Swapping side chains on a minibinder for a MoaD family protein

The target was a MoaD family protein from Geoglobus.

Target sequence: MVVIELFATLRERYGKRAEVDARTLEEAVRKACEVFGEEFYREVYEEDGTLRDDRIILINGRNVKDMEKIPELREGDRIAIFPPIAGG

Starting minibinder sequence: QPVYRLPGMGPESMRILLTQARKQGDPELARRIREAARNGDKEAFRAAAEQLESEQVREFAAALLEGQ

Backbone model:
């Protein structure tokens, strides 16, 4: 099982947490829609299936944008998802 | 390659934190965050991050530390 935690306005709108059985980030997000609602998918992915550029996603405390590639998920992995952080 | 001894602190994560400190007009805070991350000092990093004025950025910083 992998844990997905939502923060800030995502937590408020969709819920705090989902547990899913998934081997990839996309599979985890897709299955989490069964918990958070179908609208949640587009918070993370664009219509064409690519990750939205302004979302912040941590896997076990590591930002996916700081990784060379997004690893396959393992039992007990924790995914944290934040809405855009105002840069401004 | 890695600039920071805190393992979760890659360049994109650091950019997010330092951008918030600069937005607050606090270059000293930006320096403390960078130095704590470079030295691997989790307590100094946590203390500096608590001075970030965005609740969302503070939660982000805490989540990075959970990966340490």
């Amino acid at each position: 099982m992998v844990v997905i935690e939502l923060f800030a306005t995502l937590r408020e709108r969709y819920g705090k947490r989902a547990e899913v059985d998934a081997r990839t980030l996309e599979e985890a997000v897709r299955k989490a829609c069964e918990v958070f609602g179908e609208e949640f998918y587009r918070e993370v992915y664009e219509e064409d299936g690519t990750l939205r550029d302004d979302r912040i996603i941590l896997i076990n405390g590591r930002n996916v944008k700081d990784m060379e590639k997004i690893p396959e998920l393992r039992e007990g992995d924790r995914i944290a998802i934040f809405p855009p952080i105002a840069g401004g | 390659q890695p600039v920071y001894r805190l393992p979760g602190m890659g360049p994109e994560s650091m950019r997010i934190l330092l951008t918030q400190a600069r937005k607050q007009g606090d270059p000293e805070l930006a320096r403390r965050i960078r130095e704590a991350a470079r030295n691997g000092d989790k307590e100094a990093f946590r203390a500096a991050a608590e001075q970030l004025e965005s609740e969302q950025v503070r939660e982000f910083a805490a989540a990075l530390l959970e990966g340490q």

Every structure and binding verdict here came from a computed prediction, not a measurement.

In round one, the E59K/F60M change seemed to hurt predicted binding relative to the starting design, the first baseline. On the binder's fourth helix, Glu59 had formed a salt bridge with target Arg11, which a positive lysine could not keep. Binder Met60 still touched target Ile56 and Phe82 but lost the phenylalanine's contacts with Leu58 and Ile85. Neither swap could be blamed alone.

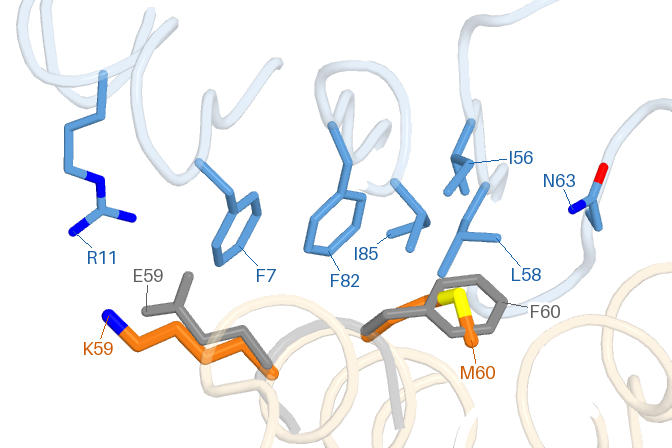
E59K/F60M near target Phe7, Arg11, Leu58 and Phe82, with old side chains gray, new ones orange and target residues blue. Each close-up shows one of several predicted models, with close polar atoms joined by dashes; only those that persist from model to model count as bonds in the text.

Round two tried G10R in a binder loop, and the computed binding call was a loss. The glycine had only grazed target Asp66. Arginine rested against that residue but also brought its positive charge near target Arg62, so repulsion may have outweighed the added contact.

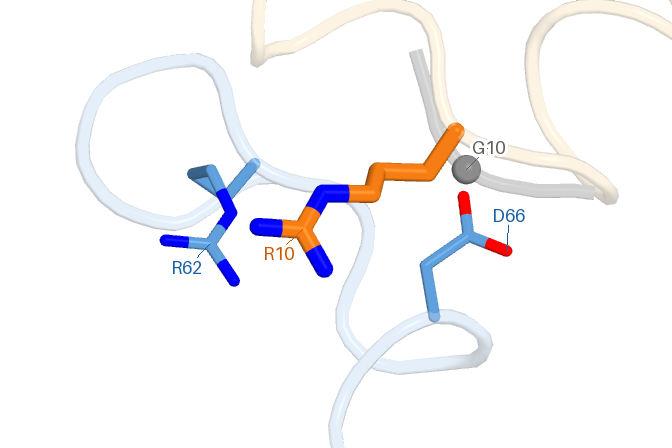
G10R beside target Arg62 and Asp66.

The L64K variant of round three, set against the baseline, was predicted to be a far weaker binder. Leu64, on the binder's fourth helix, had leaned on target Leu58. With lysine there, the binder could not be placed reliably, possibly because a charge was a poor partner for that hydrophobic spot.

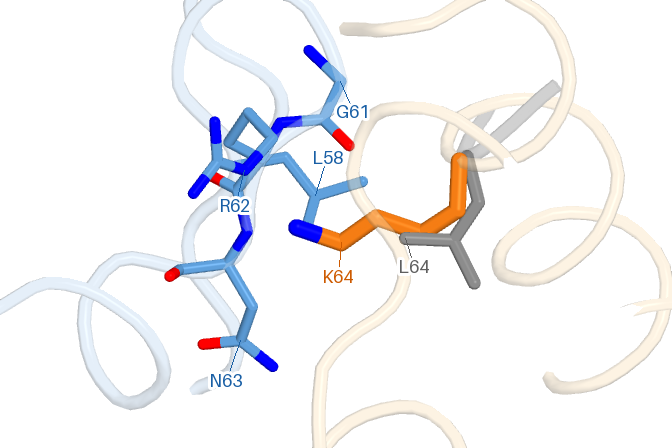
L64K laid onto the earlier design's pose, near target Leu58, Gly61, Arg62 and Asn63.

In round four, V57F seemed to do little to modelled binding. Both valine and phenylalanine reached target Ile85 from the fourth helix, but with the larger ring present, binder Gln56 and Phe60 lost touch with that isoleucine. The extra bulk found no new partner, and Val57 stayed.

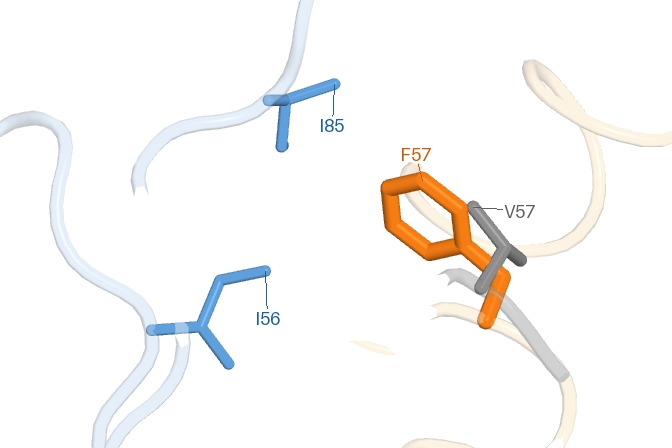
V57F with target Ile56 and Ile85.

For S13Y in round five, the predicted call was a large loss. Ser13, on the binder's first helix, had hydrogen bonded to target Asn63 and Asp66. Tyrosine kept a bond to Asn63 and reached target Ile56, but the side-chain and backbone bonds to Asp66 disappeared. Binder Glu12 also let go of target Lys65 and Asp66, suggesting that the ring was too big for this polar cluster.

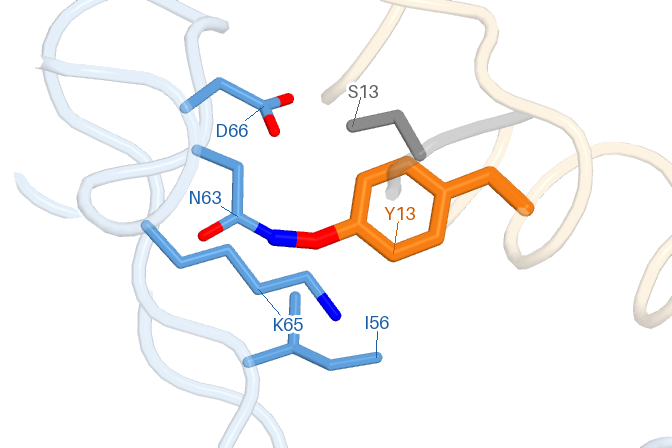
S13Y among target Ile56, Asn63, Lys65 and Asp66.

Round six's I16Y variant was predicted to bind about as well as the baseline and was not kept. From the first helix, tyrosine covered target Ile56 and Ile85 just as isoleucine had. Its ring apparently supplied a comparable nonpolar surface.

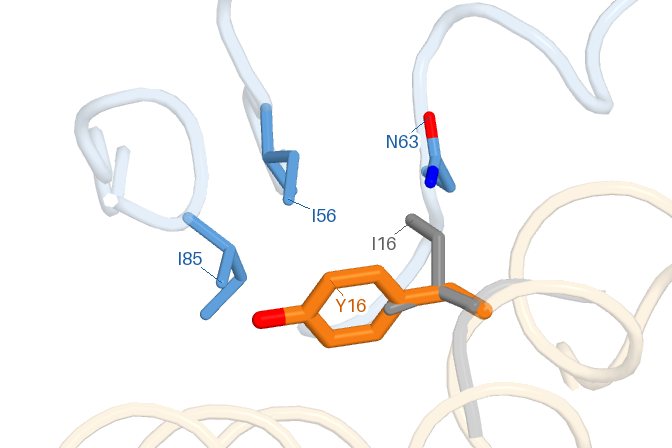
I16Y near target Ile56, Asn63 and Ile85.

In round seven, I16V/F60K seemed to hurt predicted binding badly. Binder Ile16 and Phe60 had both rested on target Ile56 and Ile85, with Phe60 also reaching Leu58 and Phe82. The variant had no dependable bound arrangement. Putting lysine against this greasy patch was a plausible cause, though the shorter valine could have contributed.

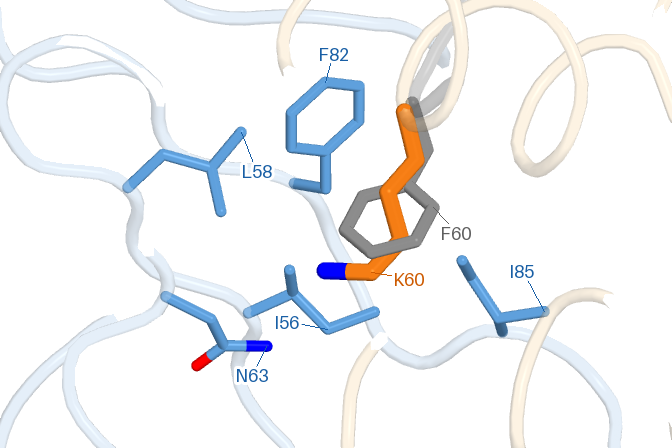
F60K laid onto the earlier design's pose, near target Ile56, Leu58, Phe82 and Ile85.

The computed call for Q56L in round eight was a gain, making it the new baseline. Gln56, on the binder's fourth helix, had touched target Ala8, Pro83 and Ile85 and hydrogen bonded to the backbone of Pro83 and Pro84. Leucine kept only the packing against Pro83 and Ile85. A nonpolar side chain may have suited these neighbors better than an amide, which must shed water to make its bonds.

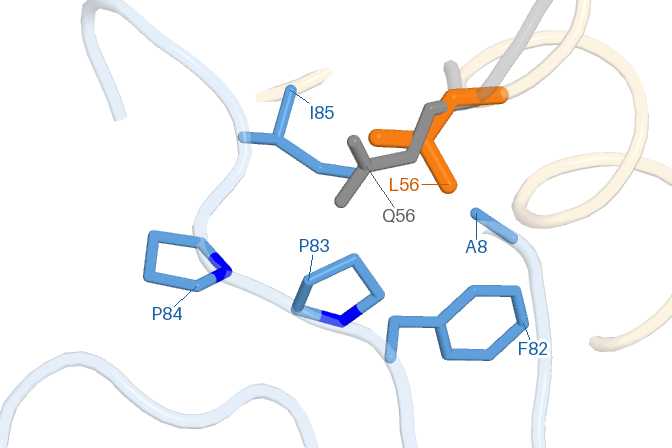
Q56L with target Ala8, Pro83, Pro84 and Ile85.

Round nine's L64M variant, set against that baseline, was a stronger predicted binder and was carried forward. Where leucine had sat against target Leu58, methionine only brushed Leu58 and Gly61. These lighter contacts did not explain the gain.

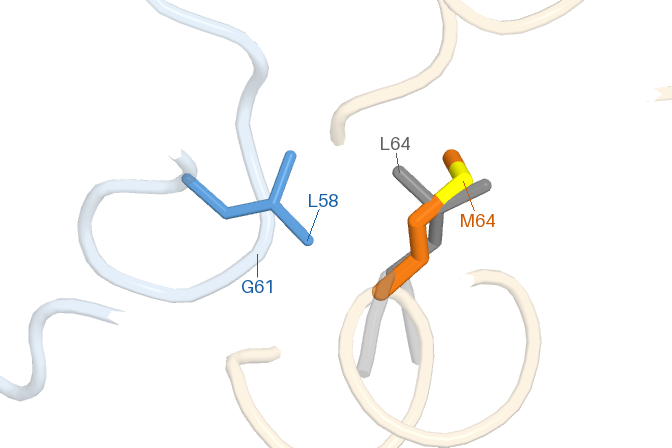
L64M beside target Leu58 and Gly61.

In round ten, A63V/G67A seemed to help modelled binding, and both swaps joined the baseline. On the binder's fourth helix, Ala63 had touched only target Phe82, whereas valine also reached Phe7, Leu58 and Ala80. In the following loop, binder Gly67 had skimmed target Asn60 and Gly61, and alanine settled against Gly61 and Arg62. Binder Leu56 also picked up target Phe82, and binder Glu66 formed a salt bridge with target Arg78. Slightly larger side chains probably filled spare room, but the credit belonged to the pair.

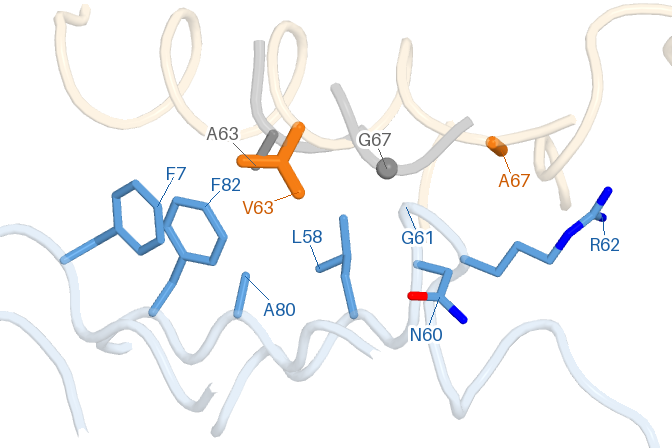
A63V/G67A with target Phe7, Leu58, Gly61, Arg62, Ala80 and Phe82.

Round eleven brought M64F, and the predicted call was a loss. Like methionine, the ring made only glancing contact with target Leu58 and Gly61. Meanwhile binder Leu56 lost target Phe82 and binder Val63 lost target Phe7, hinting that the rigid ring disturbed the packing along the helix.

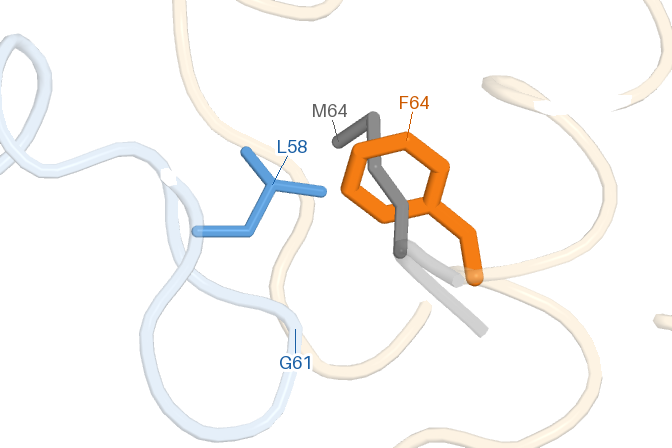
M64F beside target Leu58 and Gly61.

The P11A variant of round twelve was predicted to bind far more weakly than the baseline. Pro11, early in the binder's first helix, had hardly met target Asp66, and alanine gained a backbone hydrogen bond to it. However, bonds from binder Ser13 to target Asn63 and from binder Gln68 to target Arg62 vanished. Proline's stiffness may have helped position the helix, as the contacts alone did not explain so large a drop.

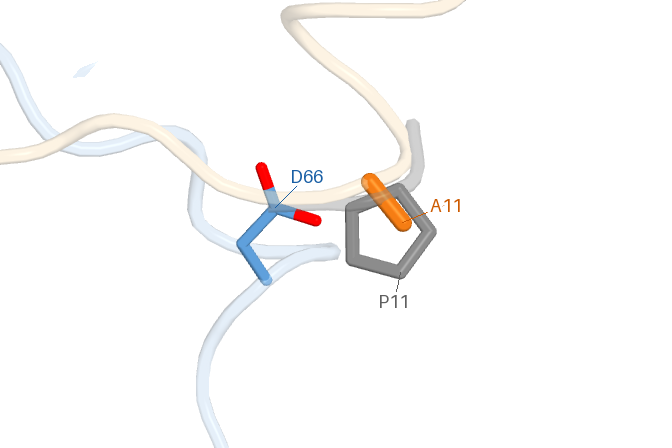
P11A next to target Asp66.

In round thirteen, V63Y seemed to hurt computed binding. Tyrosine kept all of valine's partners, added target Arg78 and hydrogen bonded to target Glu5. Yet binder Ser13 lost its side-chain bonds to target Asn63 and Asp66, and binder Leu56 came off target Phe82. The ring may have won its local contacts by shifting the rest of the binder.

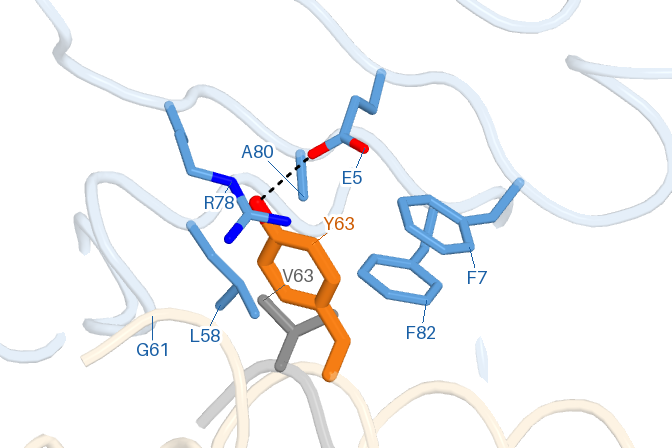
V63Y among target Glu5, Phe7, Leu58, Arg78 and Phe82.

For E12D/I16R in round fourteen, the predicted call was essentially no change, so the baseline stood. On the binder's first helix, Asp12 retained glutamate's contacts with target Lys65 and Asp66 and added a hydrogen bond to Asn63. Binder Arg16 still lay against target Ile56 and Ile85, reached Gly87 and bonded to the Ile85 backbone. Its charge sat near target Lys65, however, which may have offset those additions.

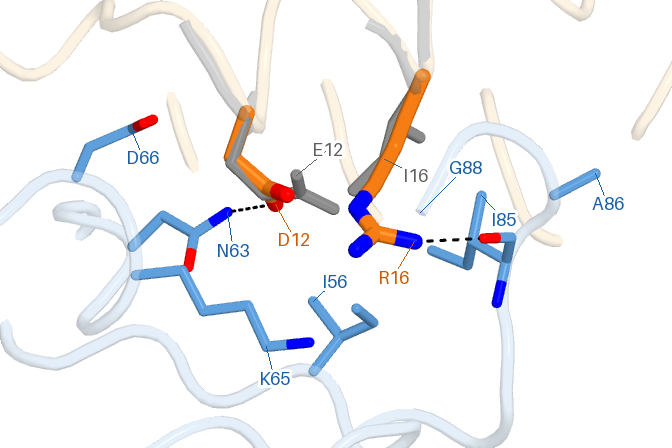
E12D/I16R with target Ile56, Asn63, Lys65, Asp66 and Ile85.

Round fifteen's M64L variant was a roughly equivalent binder in the prediction, and Met64 stayed. Restoring leucine traded light touches on target Leu58 and Gly61 for firmer contact with Leu58. Methionine's earlier advantage did not show here, perhaps because the neighboring binder positions 63 and 67 had since changed.

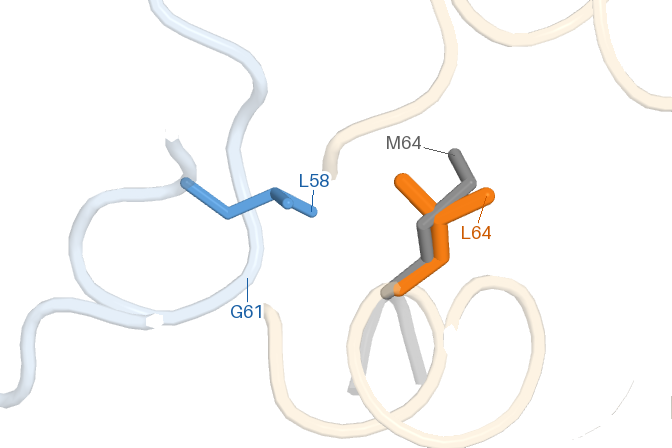
M64L beside target Leu58 and Gly61.

In round sixteen, F60S seemed to leave predicted binding about where it was, and it was not adopted. Serine stayed in touch with target Ile56 and Phe82 but gave up Leu58 and Ile85. Binder Met64 closed onto target Leu58, which may have partly compensated, although the contacts did not fully explain why losing the ring cost so little.

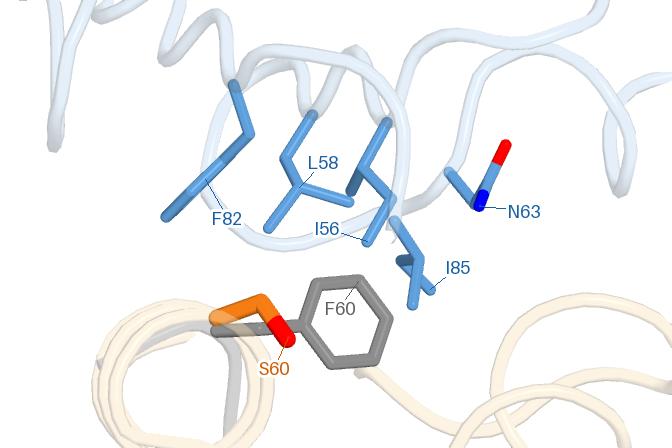
F60S near target Ile56, Leu58, Phe82 and Ile85.

The best design overall was the one from round ten, carrying Q56L/A63V/L64M/G67A, and it was predicted to bind far better than the start.

Final sequence: QPVYRLPGMGPESMRILLTQARKQGDPELARRIREAARNGDKEAFRAAAEQLESELVREFAAVMLEAQ

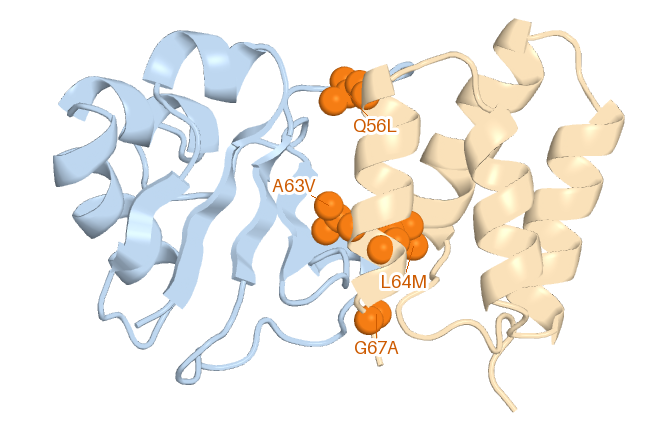
The whole final complex, with the target pale blue, the binder pale orange and side chains that differ from the start as orange spheres.

For this target, the predictions favored moderately sized nonpolar side chains along the binder's fourth helix. Binder Leu56 covered target Phe82, Pro83 and Ile85. Binder Val63 met target Phe7, Leu58, Ala80 and Phe82, and was favored together with Ala67 in the next loop. Binder position 64 suited methionine or leucine. Binder Phe60 spanned the hydrophobic patch, though serine did about as well in the final background.

On the binder's first helix, the predictions favored keeping Pro11 and a small hydrogen-bonding Ser13 opposite target Asn63 and Asp66. Binder position 16 was more forgiving, accepting isoleucine, tyrosine or, alongside Asp12, arginine, all of which reached target Ile56 and Ile85. The things to avoid in the binder were aromatic rings at 13, 63 and 64, arginine at 10 and lysine at 64. Lysine at 59 or 60 was also suspect, though each was tried only in a paired swap.